Student: The target is RsmD, a 16S rRNA guanine methyltransferase from Bacillota, and the binder is a nanobody.

Target sequence: MRVIAGTARRLTLKTLDSMDTRPTQDRIKETLFNMLQFDIPDVEFLDLFAGSGGIGIEALSRGARFAVFSDNNKAAAECIRENLRHTRLTERAELIQGDYMMALNRLRNRGHHFGIVFIDPPYGQGLERKALSLLHGMDYVSEDTLFIIEAALRDDFWDAEALGYEIIREKIYKSNKHVFLRQK

Starting nanobody: EVQLVESGGGLVQPGGSLRLSCAASGFTFSRHAMSWVRQAPGKGLEWIGRISYYGTTYYNPSLKSLVTISRDNSKNTLYLQMNSLRAEDTATYYCARALFAVYVFPVLYLRYWGQGTTVTVSS

Here is the predicted structure of the unmutated complex.
Amino acid sequence: MRVIAGTARRLTLKTLDSMDTRPTQDRIKETLFNMLQFDIPDVEFLDLFAGSGGIGIEALSRGARFAVFSDNNKAAAECIRENLRHTRLTERAELIQGDYMMALNRLRNRGHHFGIVFIDPPYGQGLERKALSLLHGMDYVSEDTLFIIEAALRDDFWDAEALGYEIIREKIYKSNKHVFLRQK
Amino acid sequence: EVQLVESGGGLVQPGGSLRLSCAASGFTFSRHAMSWVRQAPGKGLEWIGRISYYGTTYYNPSLKSLVTISRDNSKNTLYLQMNSLRAEDTATYYCARALFAVYVFPVLYLRYWGQGTTVTVSS
Repeated sequence: MRVIAGTARRLTLKTLDSMDTRPTQDRIKETLFNMLQFDIPDVEFLDLFAGSGGIGIEALSRGARFAVFSDNNKAAAECIRENLRHTRLTERAELIQGDYMMALNRLRNRGHHFGIVFIDPPYGQGLERKALSLLHGMDYVSEDTLFIIEAALRDDFWDAEALGYEIIREKIYKSNKHVFLRQK
Repeated sequence: EVQLVESGGGLVQPGGSLRLSCAASGFTFSRHAMSWVRQAPGKGLEWIGRISYYGTTYYNPSLKSLVTISRDNSKNTLYLQMNSLRAEDTATYYCARALFAVYVFPVLYLRYWGQGTTVTVSS
């Protein structure tokens, strides 16, 4: 995986799995950030379930003001730290290693105002719904916050309104999709 | 209650200049990104540009040579300076509290926007 644009463009990021270097992932990331090109500058960005940090680092490289990364996997956290150091983005980042529920609670009362929250958990466990439910009404998100979920194609998010969210757009790829939501 | 009130529209000759204002209330103006959009008669909304709450500006590439967005956080006011106006710039101009600008796609999602101010460019 590589940084596609911005101050760290062309730098290669360390990944957790030697088989996850497929060009499709870089192309999906490029498409996503082309859609967000006018929303990223000066935004505070939350990369929940961050993995290697590729999404949050791309946001920082393209001018996000600050990014918080969360992942409960120790190897992921170490990978994120190394990638932030390599891209020279450490001073505009915070890493919270631990459970996503603990991370979301820890962010309260710290003066954050996230304009974009990215959520990419393992499929089929309902973690995205639990995250959306916990996020609703937190002091660091608002009606101005864009929520983006990477989801399985078959997941239609029929329950979004019950969770207090409105689906505003979907972008469909070959094997997955991005669902864009806002608080109602 | 969020309120956005545009002013400064009117009739202007081609080649002229105009500055629009947007008075904001009901929210902490200095902590929100703001946008200008316009709608020509019979056409859809066109995004003009955005200014971050830190003052960084981003423009629709087709308009960037014609417009300047600024803000005065002490007066809770957003501005749009327009120069070298042409008949095709005739439109209703709206300020909005930007949730996000999905610029690459034809649909703008604006939750809070004003009533608009009409600019007519005619000789």

Where does the nanobody sit?

Tutor: Numbering each chain sequentially, without an antibody scheme, it covers the target's helical stretch from N34 to D39, loop residues including D42, E143 and D144, and strand residues including L146, I168 and R169. The structures and binding changes all come from computer predictions, with nothing measured at the bench.

Student: The first trial is Y112N, in CDR3. The tyrosine lies against target E143 and hydrogen bonds to it. What happens?

Tutor: Predicted binding is weaker, so the start remains the running best. The variant cannot be placed reliably, leaving its contacts unknown. Asparagine may be too short to stand in for the ring and its hydroxyl.

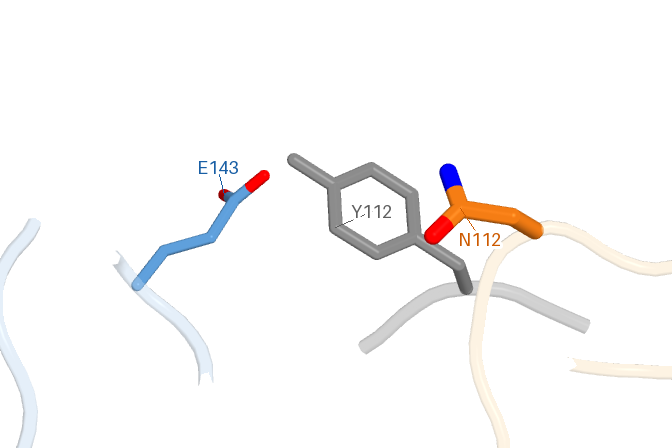
Y112N beside target E143, with the old side chain gray, the new one orange and target residues blue. Dashes in these pictures mark polar contacts in a single prediction; the discussion ignores those that don't recur across predictions.

Student: What about F105W, where the CDR3 phenylalanine rests against target M35 and R169?

Tutor: Predicted binding is essentially unchanged, and F105 stays. Tryptophan finds no lasting contact, while binder R50 gains a salt bridge to target D39. Either these changes offset each other or the original contacts contribute little.

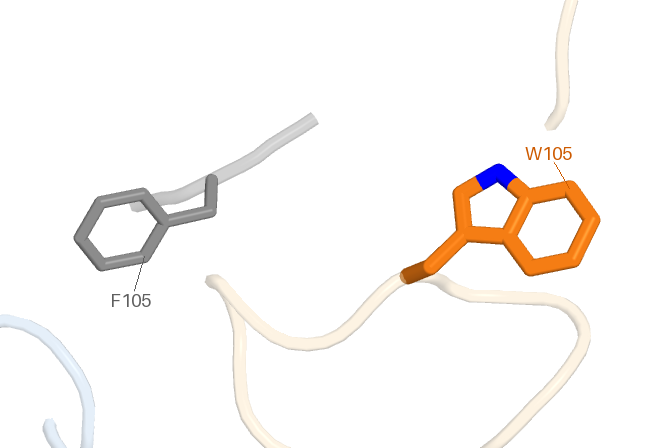
F105W, with the old binder laid onto the new pose and no target residue close enough to draw.

Student: In CDR2, R50 hydrogen bonds to the backbone of target F38. How does R50N fare?

Tutor: It weakens predicted binding and is dropped. No dependable pose emerges, so we can only infer that arginine's reach or charge helps beside this acidic stretch of the target.

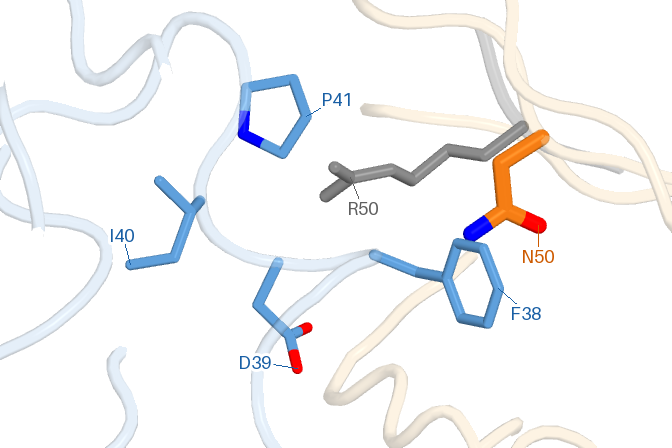
R50N near target F38, D39, I40 and P41.

Student: V102, in CDR3, touches target R169. What does V102L do?

Tutor: Predicted binding becomes much stronger, making this the running best. Leucine keeps the R169 contact, reaches target F180 and forms a hydrogen bond from its backbone to target D39. Binder F100 also gains contact with target D144 and T145, although binder R31 loses its packing against target H113, and binder Y109 its hydrogen bond to the target I168 backbone. The longer side chain probably fills the space between helix and strands better, reseating the loop.

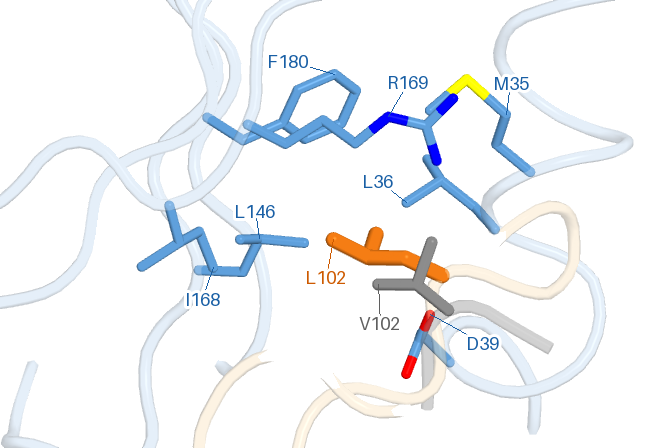
V102L among target M35, L36, D39, L146, I168, R169 and F180.

Student: The next trial combines S52T and Y58S in CDR2. S52 touches and hydrogen bonds to target D42, while Y58 lies against target F38 and P41. What is the result?

Tutor: Stronger predicted binding, and both replacements are carried forward. T52 preserves the D42 interactions, S58 keeps F38 but gives up P41, and binder R50 gains a salt bridge to target D39. Threonine might steady the loop, or removing the ring might let it settle differently, but neither replacement can be credited alone.

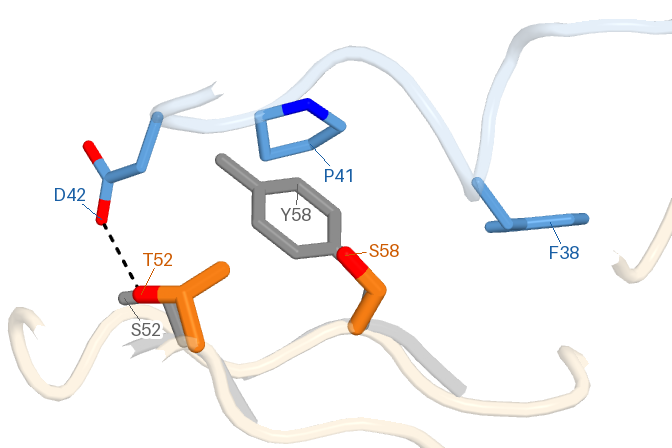
S52T and Y58S with target F38, P41 and D42.

Student: Binder A101 touches target F38, and its backbone hydrogen bonds to target D39. And with A101V?

Tutor: Predicted binding is stronger, so V101 joins the running best. It has the same partners as alanine, and binder R111 loses a salt bridge to target E166, so the contacts do not explain the gain. Valine may simply cover more of the F38 ring.

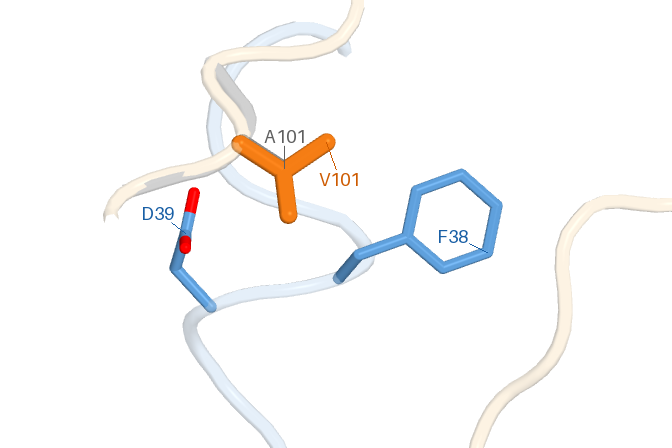
A101V beside target F38 and D39.

Student: H32, in CDR1, hydrogen bonds to target D144. What comes of H32K?

Tutor: Predicted binding stays about level, and histidine is retained. Lysine lies against D144 and forms a salt bridge with it. Perhaps that only repays the lost hydrogen bond and the cost of pinning down a flexible, well-hydrated side chain.

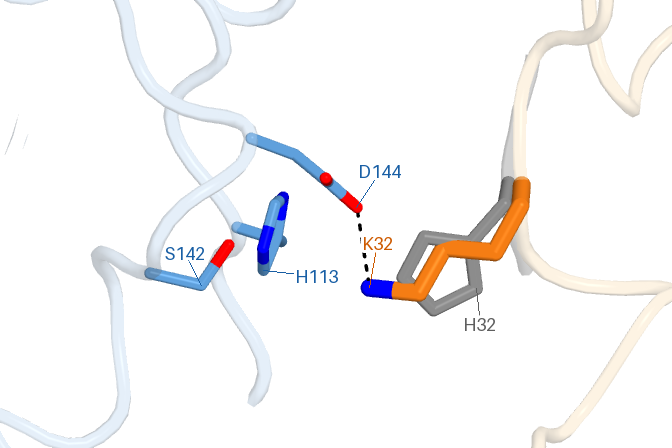
H32K near target H113, S142 and D144.

Student: Consider F100M with Y103F, in CDR3. F100 touches target D144, T145, L146, I168 and R182. Y103 lies against target Q37 and F38 and shares a backbone hydrogen bond with target M35. How does the pair do?

Tutor: The pair gives weaker predicted binding and is set aside. M100 retains only L146, whereas F103 keeps the tyrosine's contacts and adds packing against M35. Binder L102 loses touch with target R169, and binder R111 regains its bridge to target E166. Losing the broad ring at 100 is the likelier cause, though this trial cannot separate the two.

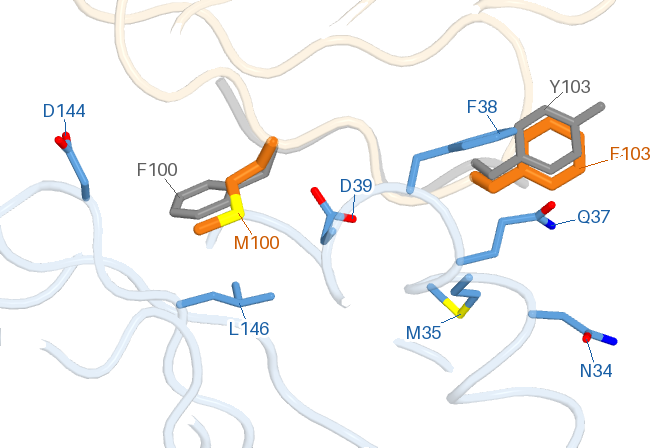
F100M and Y103F with target residues including M35, Q37, F38, D144 and L146.

Student: Binder L102 sits against target R169 and F180, with backbone hydrogen bonds to target D39 and R169. What about L102Y?

Tutor: Predicted binding is far weaker, so leucine stays. Tyrosine loses those interactions and touches only target M35, while binder F100 comes away from target D144 and T145. New polar links, from binder Y54 to target R65 and binder R111 to target E166, do not compensate. The rigid, hydroxyl-bearing ring is probably too bulky for the space leucine fills.

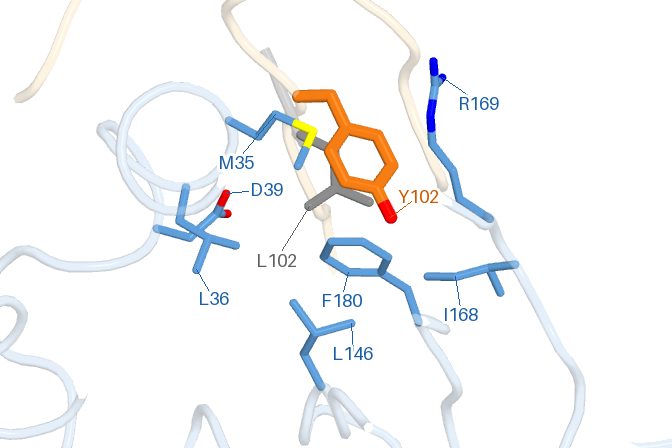
L102Y among target residues including M35, D39, R169 and F180.

Student: R97, at the base of CDR3, forms salt bridges with target E143 and D144. How does R97N turn out?

Tutor: With much weaker predicted binding, so R97 is kept. Asparagine holds no consistent contact with the target. Other contacts shift too: binder A98 gives way to L99 at D144, binder L102 leaves target R169, and binder R111 stops resting against target R182. A long, positive side chain seems to anchor the loop on the acidic pair.

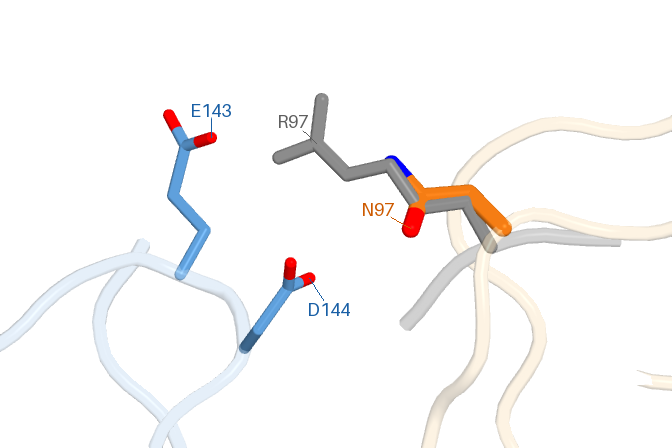
R97N beside target E143 and D144.

Student: Binder R111 forms a salt bridge with target E143, hydrogen bonds to the target Q183 backbone, and lies against target R182, which shares its charge. What does R111S bring?

Tutor: Predicted binding weakens sharply, and the running best stands. Serine merely grazes R182, and binder A98 loses contact with target D144. Arginine's salt bridge, hydrogen bond and packing apparently outweigh any repulsion from its positive neighbour.

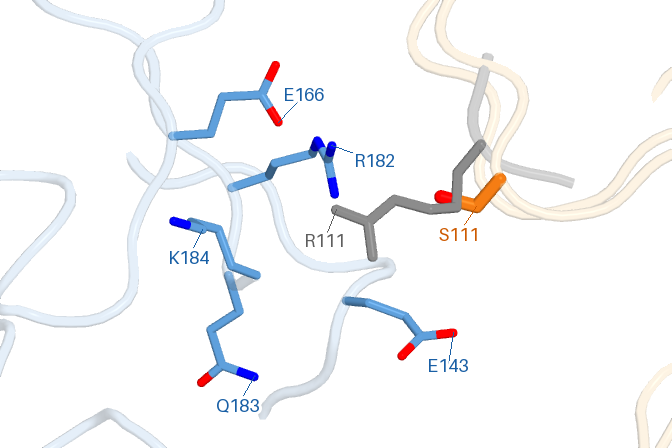
R111S with target E143, E166, R182, Q183 and K184.

Student: In CDR2, Y54 rests against target D42 and R65. What is the effect of Y54R?

Tutor: It strengthens predicted binding and becomes the running best. Arginine touches the same residues, despite bringing its charge near R65. Nearby, binder T52 gains contact with target P41, binder Y53 with target D42, and binder S58 with target F38. The benefit may come from a closer fit of the whole loop, since R54 makes no salt bridge of its own.

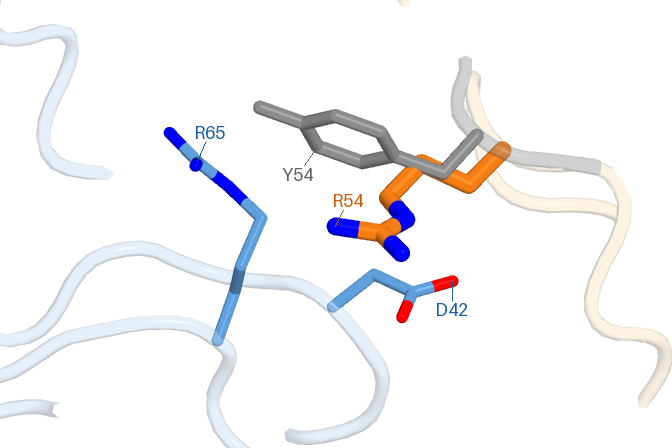
Y54R beside target D42 and R65.

Student: Now take R97E with L110G. Binder R97 bridges to target E143 and D144, while L110 only brushes target R182. Where does that lead?

Tutor: To weaker predicted binding, so neither is adopted. E97 puts a negative charge near D144, and G110 remains at the fringe of R182. The CDR2 contacts just gained disappear, though binder T56 picks up packing against target D42. Losing the salt bridges is a plausible cause, consistent with R97N, but glycine may also alter the loop. The contacts do not explain why this drop is milder.

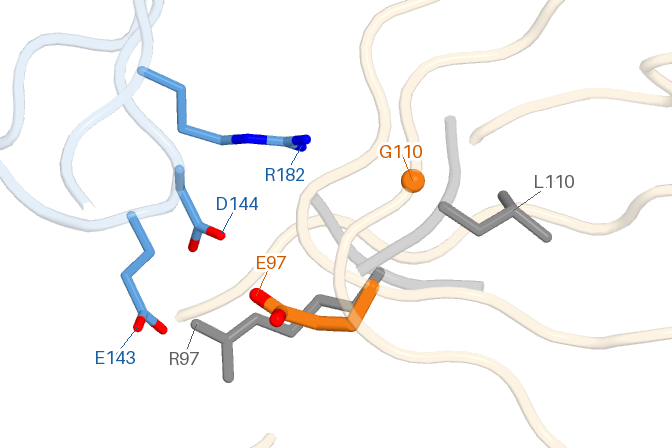
R97E and L110G with target E143, D144 and R182.

Student: What about L102N with R111E? Binder L102 touches target R169 and F180, and its backbone bonds to target D39. Binder R111 now bridges to target E143 and E166, alongside its contacts with target R182 and Q183.

Tutor: Predicted binding is much weaker, and both are discarded. The pose is too uncertain to read contacts from. A polar amide in a greasy space and a carboxylate among acids could each be costly, but their shares are unknown.

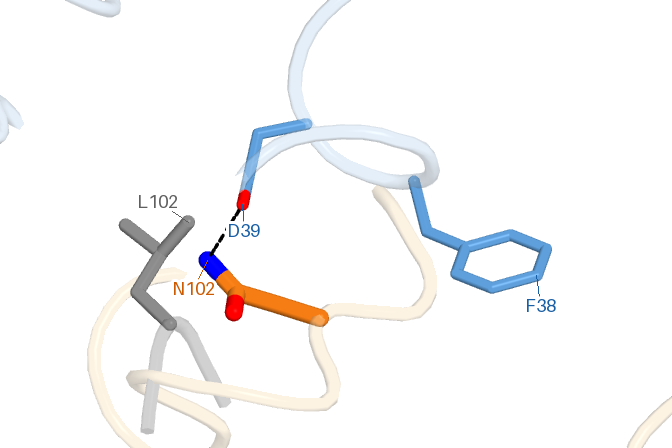
L102N near target F38 and D39, with the old binder laid onto the new pose.

Student: And L102V, which restores the starting residue where leucine meets target D39, R169 and F180?

Tutor: Predicted binding comes out weaker, so L102 remains. Valine touches target M35, L146 and F180 but lacks the R169 contact and the backbone bond to D39. Together with V102L and L102Y, this suggests that valine underfills the space, tyrosine overfills it and leucine fits.

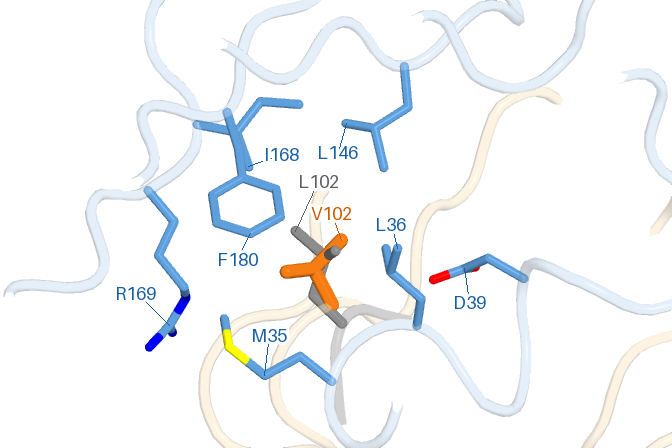
L102V among target M35, L36, D39, L146, I168, R169 and F180.

Student: Which design is best overall?

Tutor: The one carrying S52T, Y54R, Y58S, A101V and V102L. Its predicted binding is far stronger than the start's, and its interface is modelled with confidence.

Final nanobody: EVQLVESGGGLVQPGGSLRLSCAASGFTFSRHAMSWVRQAPGKGLEWIGRITYRGTTSYNPSLKSLVTISRDNSKNTLYLQMNSLRAEDTATYYCARALFVLYVFPVLYLRYWGQGTTVTVSS

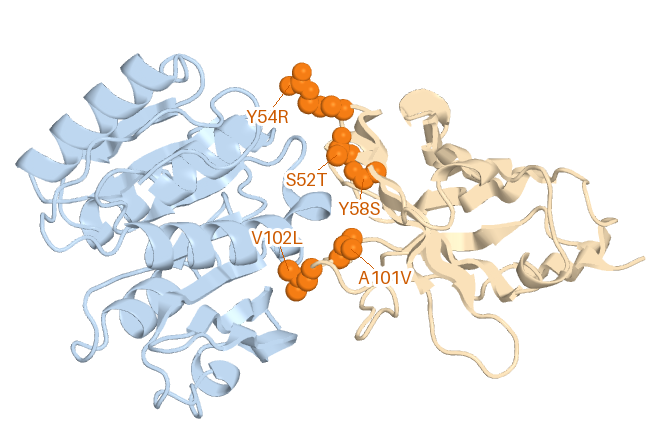
The whole final complex, with the target pale blue, the binder pale orange and side chains that differ from the start as orange spheres.

Student: So what does this target want from a binder?

Tutor: The predictions favor a hydrophobic CDR3 tip flanked by positive charges. At the tip, that means leucine at 102 against target R169 and F180, valine at 101 over target F38, and probably phenylalanine at 100 across target L146 and its neighbours. On the flanks, they favor arginines at 97 and 111 for the target's acidic E143, D144 and E166, with tyrosine at 112 beside E143. In CDR2, they favor arginine at 50 facing target D39, arginine at 54 beside target D42, and T52 with S58 as a pair.

They argue against shortening binder residues 50, 97, 111 or 112 to small polar side chains, and against valine or tyrosine at 102. Acids at 97 and 111 also look unfavorable, though each appears only in a paired trial. A larger ring at binder position 105 or a lysine at 32 brings no predicted advantage.